Student: Which surface of the target, the flagellar assembly factor FliW from a Chloroflexota bacterium, does this minibinder cover?

Tutor: It covers a largely hydrophobic patch of strands, an exposed strand edge and an acidic loop. The structures and binding effects here are computed rather than measured, and may be mistaken.

Student: The target sequence is MDNTPLSDTAAPSDSTIVFPTGLVGCESWKRFLLLVDDEEELPVAVLRCLDDPDVELMVTDPNLALPEYRVDLSEADRALMQLAEDEQPQLFCTLSIDQDGSVTANLLGPLAINARARRGKQLVLADSQYSTRHLVARVSATDTCSDEGGSCSS

The starting binder, our first lead, is QFFFSNFSFEVLLSEDEELREIFRELLEEYRKAKKSGDSRKILRILVQLAMVMMRYMRRRRARQ

In silico complex, binder last:
């Protein structure tokens, strides 16, 4: 038995966040622990699935990835998350690392969490122009031509 | 009021000295960028923090 401290805190039931409809495409993943470092106010957190121990997602504040990011919630979404009138959920987006080392954020499918009620939902902003793979940063030191609007500039 | 599980990322990295040192340097840069309001630097640090935590998660799974 090695002496490595395990950060394997058994989550008490009071800190569990329930996503009643699971995640998009993975509807059986319903119970999560959101692990934050409040003391340092770090911009990343870990969403750990309690239904599948192999499932951990890096998440962040979508406004750090895209400063003008905004979401309008439907009344059905608000009811599912038990949001009170005028109450706003906390928003998160998942981060992924592509094969080339680029970090992307899923801004089309953000996570909305009512921290008070411990209920969340993954939204699908189908009518938006947000990307599922919004580039946050690129590993390579040299920029390639950006294809915005169909022509390369710079 | 948010009732999330609170923990220290530095404690998570305690048995991986390489990642722990990288994290400490990033944390110092994060504090400076936050104080100065340098949004582009905060974003670069976010990427580097995500990479450190992704390496940790991969190494943790490989030990199991």
């Amino acid at each position: 038995m090695d002496n490595t401290p395990l950060s394997d805190t058994a989550a008490p039931s009071d800190s569990t966040i329930v996503f009643p409809t699971g995640l998009v495409g993975c509807e059986s993943w319903k119970r999560f622990l959101l692990l934050v470092d409040d003391e340092e106010e770090l911009p990343v957190a870990v969403l750990r699935c309690l239904d599948d121990p192999d499932v951990e997602l890096m998440v962040t504040d979508p406004n750090l990835a895209l400063p003008e990011y905004r979401v309008d919630l439907s009344e059905a979404d608000r009811a599912l998350m038990q949001l009170a009138e005028d109450e706003q959920p906390q928003l998160f987006c998942t981060l992924s690392i592509d094969q080339d080392g680029s970090v992307t954020a899923n801004l089309l499918g953000p996570l909305a969490i009512n921290a008070r009620a411990r209920r969340g939902k993954q939204l699908v902003l189908a009518d938006s122009q947000y990307s599922t793979r919004h580039l946050v940063a690129r590993v390579s030191a040299t920029d390639t031509c950006s294809d915005e609007g169909g022509s390369c500039s710079s | 009021q948010f009732f999330f599980s609170n923990f220290s990322f530095e404690v998570l990295l305690s048995e991986d000295e390489e990642l722990r040192e990288i994290f400490r340097e990033l944390l110092e840069e994060y504090r400076k960028a936050k104080k100065s309001g340098d949004s582009r630097k905060i974003l670069r640090i976010l990427v580097q923090l995500a990479m450190v935590m992704m390496r940790y998660m991969r190494r943790r799974r490989a030990r199991q």

For round one, is S8A/I42V worth pursuing for binding?

Tutor: No, it is predicted to bind worse. Binder S8, in the N-terminal loop, only grazes target D37, and I42, in helix 3, grazes target L64. The variant has no reliable modelled placement, which such light contacts don't explain.

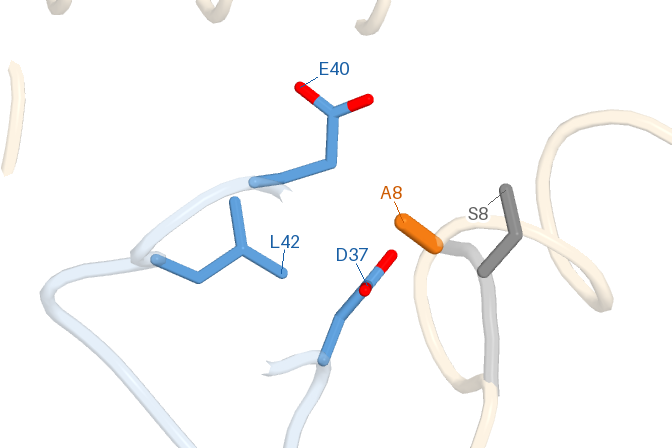
S8A near target D37, E40 and L42, with the old side chain gray, the new one orange and target residues blue. These views use one predicted model apiece and draw its polar contacts as dashes; the text goes by what most predictions agree on, which may be fewer bonds.

Student: Is F4L/M51S worse at binding than the current lead?

Tutor: No, the predictions are comparable. The binder's loop residue F4 nestles among target I17, L34, V36, Q90, F92 and A115. Leucine keeps only L34, and nearby backbone hydrogen bonds disappear, so this grip seems dispensable. In helix 3, serine skims target I97 much as methionine does.

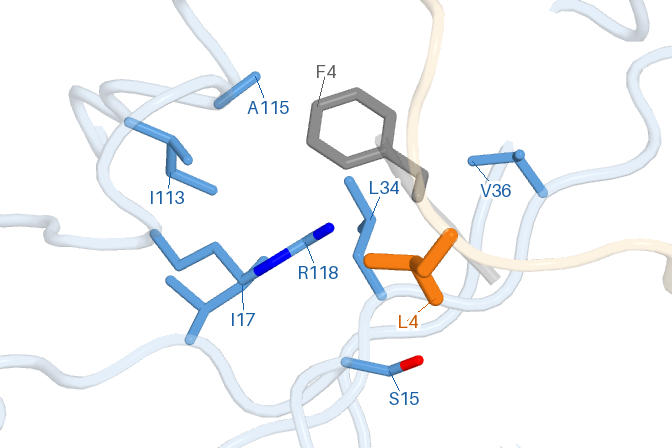
F4L near target I17, L34, V36 and A115.

Student: Is F7D/F9Y harmful or helpful to the complex?

Tutor: Harmful, by prediction, with no dependable pose. Binder F7, in the loop, lies against target L35, while F9, in helix 1, meets target L42, V44 and A45. Adding a charge and a hydroxyl beside these greasy residues may be costly, though either mutation could be responsible.

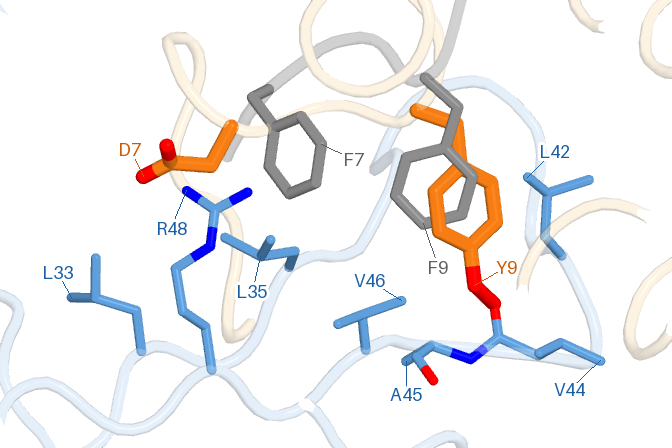
F7D/F9Y near target L35, L42, V44 and A45.

Student: What does L43I do to affinity?

Tutor: Nothing meaningful in the model. This helix 3 leucine rests on target L64. Isoleucine only brushes L64 and V136, but staying hydrophobic may be enough.

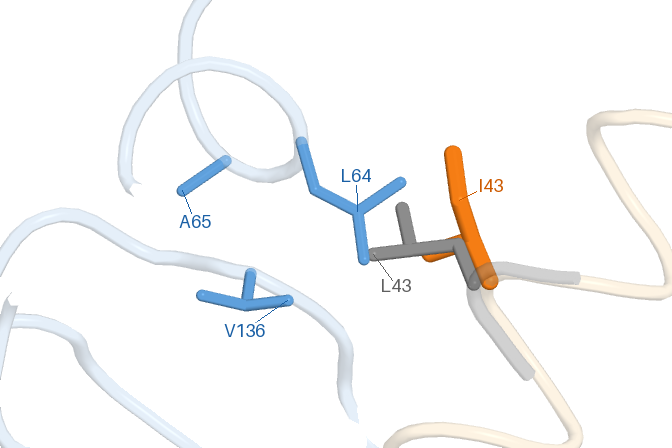
L43I near target L64, A65 and V136.

Student: Does E15R/L49A damage binding?

Tutor: It doesn't; predicted binding is stable. Binder loop position 15 stays off the target with either charge. Shortening L49 in helix 3 trades target P43 for V44 as the binder repositions, and a new hydrogen bond from binder Y56 to target R48 may offset losses along the N-terminal loop.

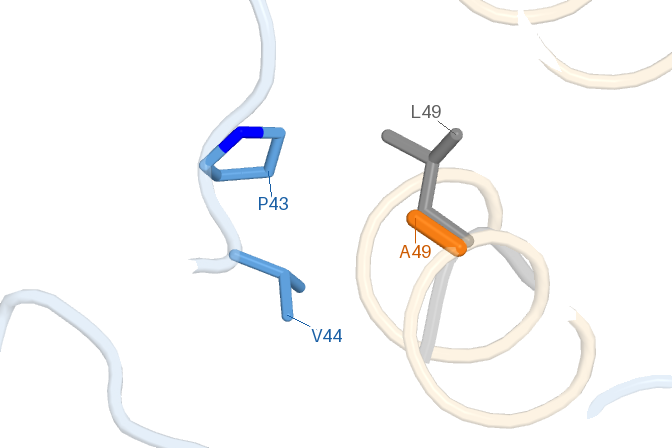
L49A near target P43 and V44.

Student: Is F23L/R60S worth pursuing?

Tutor: No, computed binding is worse, and the placement becomes uncertain. Binder F23, in helix 2, covers target L42. R60, in helix 3, forms a salt bridge with target E56, despite the nearby positive R48. Less hydrophobic cover or the missing charge could explain it.

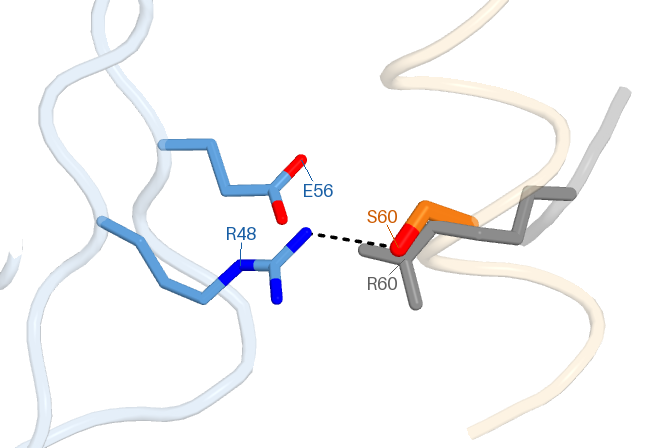
R60S near target R48 and E56.

Student: Does F3W bind worse than the current lead?

Tutor: No, they are predicted to be similar. The binder's loop phenylalanine leans on target R118, whereas tryptophan just grazes target S15. The bigger ring finds little to hold.

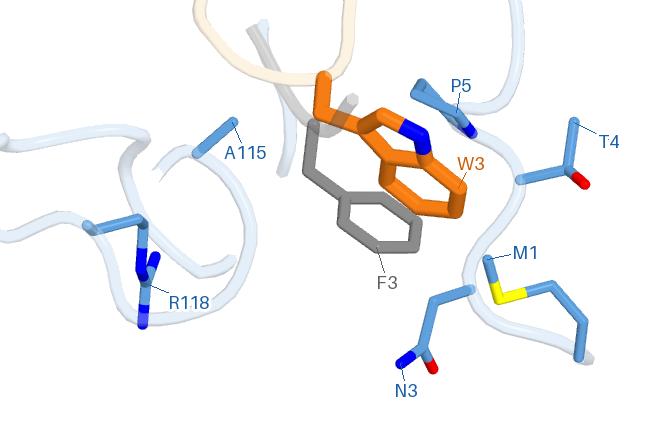
F3W near target A115 and R118.

Student: Does F3S/R61K harm or help?

Tutor: Neither; it is modelled as roughly neutral. Serine retains only faint contact with target S15 and R118, again suggesting that the ring matters little in this pose. In helix 3, lysine preserves arginine's hydrogen bond to the target's D54 backbone.

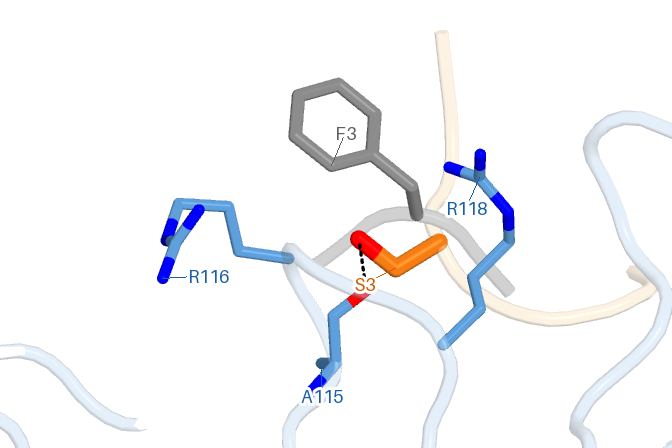
F3S near target A115, R116 and R118.

Student: What does V47K/R63Y do to affinity?

Tutor: Predicted affinity holds steady. Both sit in helix 3, where position 63 makes no lasting contact. Lysine keeps valine's contacts with target V103 and A137, perhaps through its hydrocarbon stem, but loses V136.

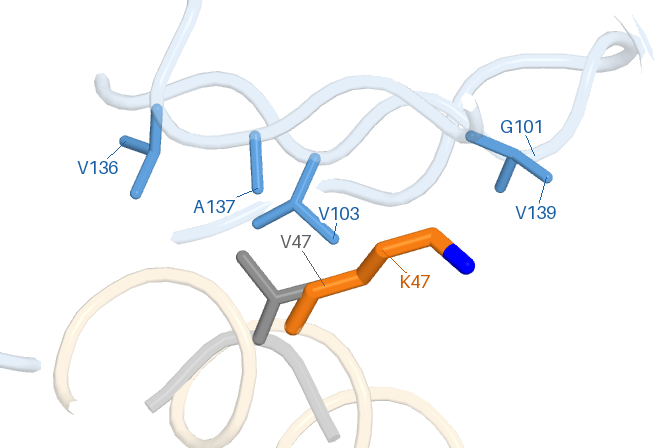
V47K near target V103, V136 and A137.

Student: Does M51Q damage binding?

Tutor: It doesn't; predicted binding improves greatly, and this becomes the current lead. Methionine only skims target I97 and V139. Glutamine settles against I97 and hydrogen-bonds to the target's G101 backbone. It probably combines the right reach with a polar tip, whereas the serine tried earlier is too short.

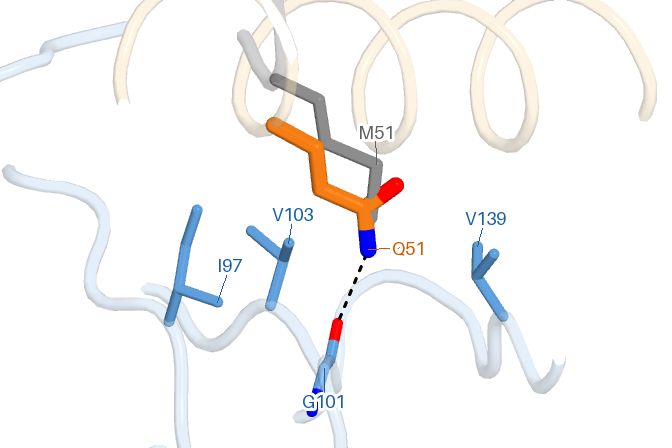
M51Q near target I97, G101 and V139.

Student: Is Q1N/V47A worth pursuing?

Tutor: Yes, it is predicted to bind better, and both mutations are kept. Binder position 1 stays clear of the target. Alanine keeps target V103 but gives up V136, A137 and V139, while binder L46 gains target L95. Helix 3 may seat more comfortably, though neither mutation is tested alone.

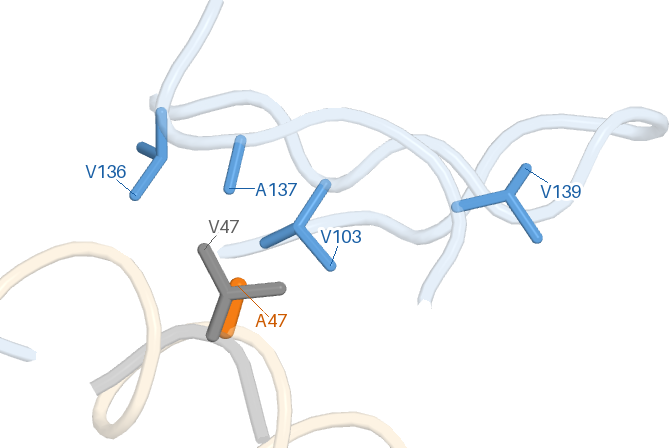
V47A near target V103, V136, A137 and V139.

Student: Is S5P/R55M worse than the current lead?

Tutor: No, they come out comparable in prediction. Binder S5, in the loop, makes backbone hydrogen bonds with target L34 and V36. Proline, lacking an amide hydrogen, loses that pairing, and methionine in helix 3 drops a faint contact with target C145. New contacts, including binder F9 with target V46, may compensate.

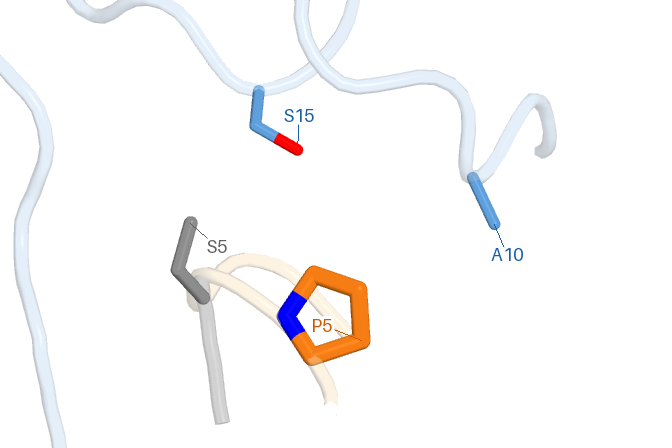
S5P near target A10 and S15, with the old binder laid onto the new pose.

Student: Is N6Y/E25K harmful or helpful?

Tutor: Harmful, the model says. Binder N6, in the loop, brushes target V36 and D38; tyrosine lies against D38 and E39 and hydrogen-bonds to E39. Position 25, in helix 2, remains away from the target. Binder L46 loses target L64, but the contacts offer no clear explanation.

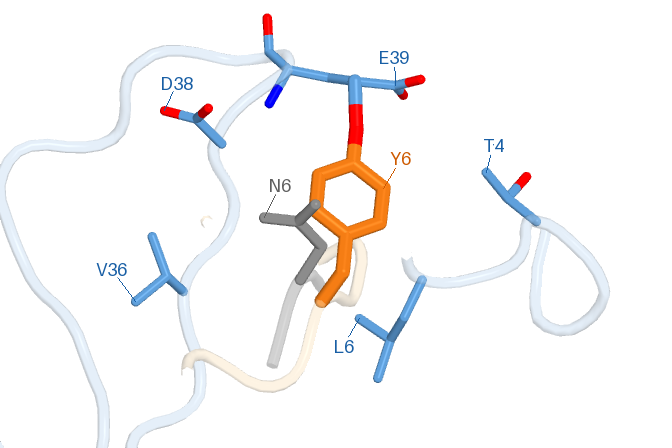
N6Y near target V36, D38 and E39.

Student: What does N6Y alone do to affinity?

Tutor: It lowers predicted affinity, so E25K isn't needed for a decline. Tyrosine now meets target L35, the binder moves, and its Y30 loses a hydrogen bond to the target's E41 backbone. The bulky ring may be hard to accommodate without disturbing other contacts.

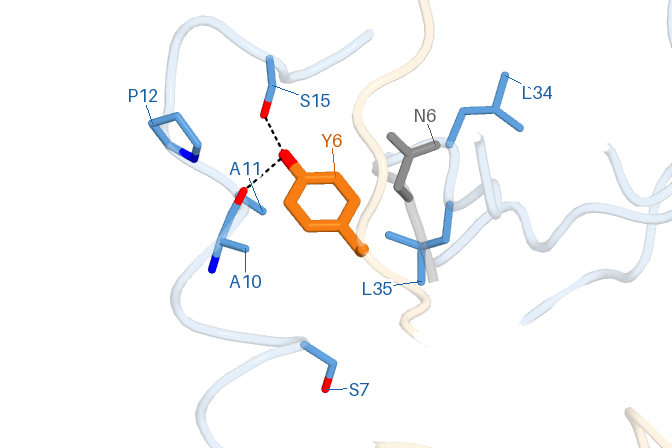
N6Y near target S15, L34 and L35.

Student: Does F4Q/L46A damage binding?

Tutor: No, predicted binding improves, making this the current lead. Glutamine leaves F4's hydrophobic site and just grazes target S15. In helix 3, alanine keeps target P43 but gives up V44, T60, L64 and L95. The binder resettles: S5 loses its backbone pairing, F2 reaches target A115, and F3 takes over target L34 and V36. That rearrangement may explain the gain, which can't be assigned to either mutation.

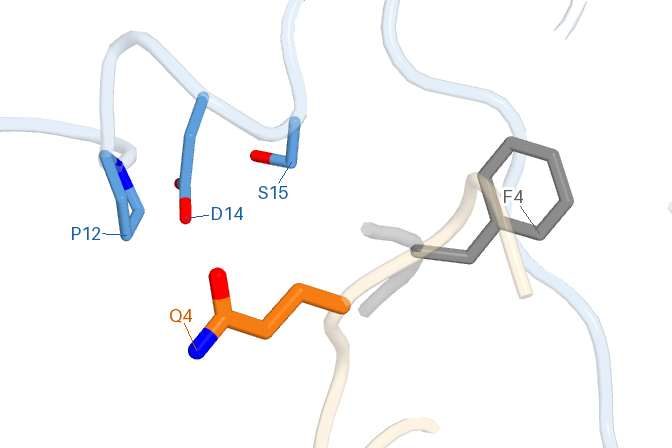
F4Q near target P12, D14 and S15, with the old binder laid onto the new pose.

Student: Is F7D/A46I worth pursuing?

Tutor: No, it is expected to bind worse. Aspartate abandons F7's contacts with target L35 and V36. Isoleucine adds target V44 and L64, but binder I42 and L43 both lose L64. The missing ring or crowding beneath helix 3 could be at fault.

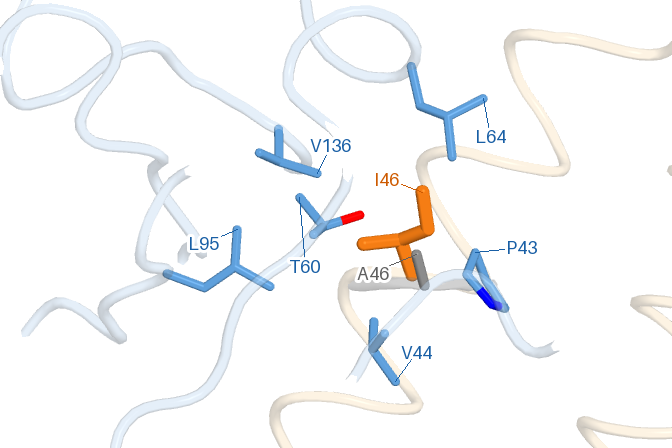
A46I near target P43, V44 and L64.

Student: Is F7N/F9Y worse than the current lead?

Tutor: Yes, it is predicted to be worse. Asparagine swaps F7's hydrophobic contacts for a backbone hydrogen bond with target D38. Tyrosine hydrogen-bonds to the target's L35 backbone but leaves V44 and V46. The binder shifts, breaking the salt bridge from its K34 to target E41. The new polar contacts apparently don't repay those losses.

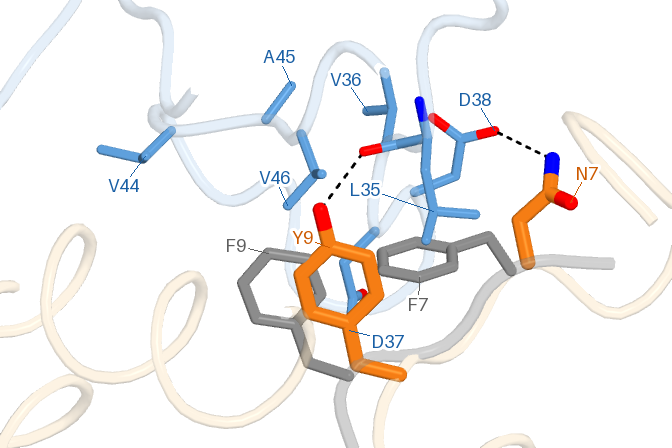
F7N/F9Y near target L35, D38, V44 and V46.

Student: Does F9M/A50G harm or help?

Tutor: Neither, according to the prediction. Methionine keeps the backbone hydrogen bond to target D37 but loses L42, V44 and V46, and glycine loosens helix 3's contact with target M58. The binder moves and gains contacts elsewhere, including its A47 with target I97, which may balance things.

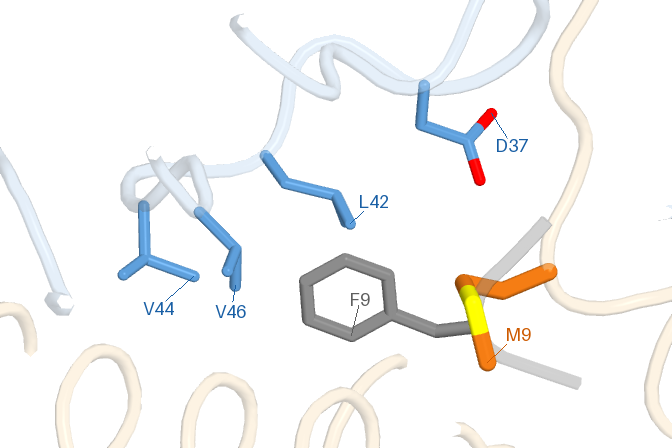
F9M near target D37, L42, V44 and V46.

Student: What does F7K/R31E do to affinity?

Tutor: It lowers predicted affinity sharply. Lysine loses target L35 and only skims V36. In helix 2, R31's salt bridge with target E40 becomes a meeting of negative charges, and binder K34 loses its bridge to target E41. Lost packing and repulsion may both contribute.

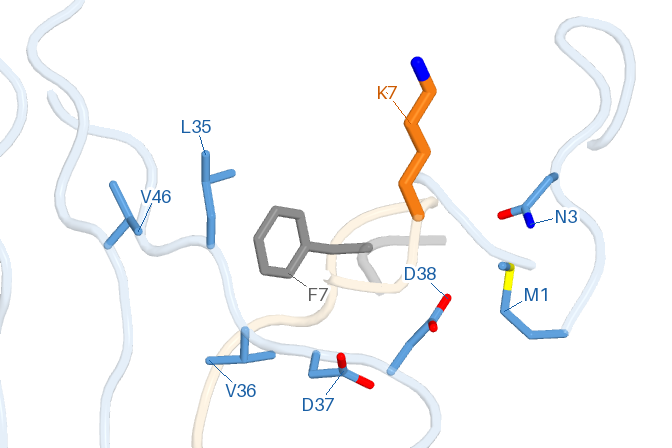
F7K near target L35, V36 and D37.

Student: Which design comes out best overall?

Tutor: The one carrying Q1N/F4Q/L46A/V47A/M51Q, with a confidently modelled interface and far better predicted binding than the start.

Its sequence is NFFQSNFSFEVLLSEDEELREIFRELLEEYRKAKKSGDSRKILRIAAQLAQVMMRYMRRRRARQ

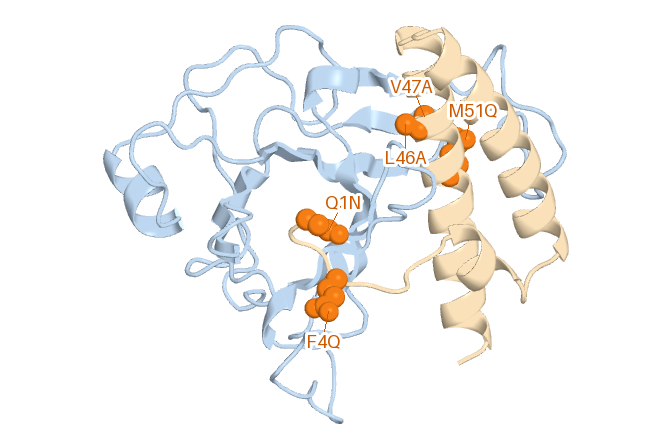
The whole final complex, with the target pale blue, the binder pale orange and side chains that differ from the start as orange spheres.

Student: So what does this target want from a binder?

Tutor: The clearest thing the predictions favor is glutamine at binder position 51, reaching the target's G101 backbone beside I97. Around it, they favor a hydrophobic helix 3 face, with I42 and L43 on target L64, and M53 and M54 on target M58. Alanine suits positions 46 and 47, though each arrives with another mutation.

In the binder's loop, F2 and F3 end up covering the target's L34 region, and F7 covers target L35 and V36. Every polar or charged replacement of F7 fares worse, albeit always with a second mutation. Binder F9, F23 and Y30 surround target L42, though position 9 can tolerate methionine.

The predictions also favor keeping positive residues opposite the target's acids: binder R31 by E40, K34 by E41 and R60 by E56. They argue against tyrosine at binder position 6, against giving up the ring at 7, and against placing a negative charge opposite the acidic loop.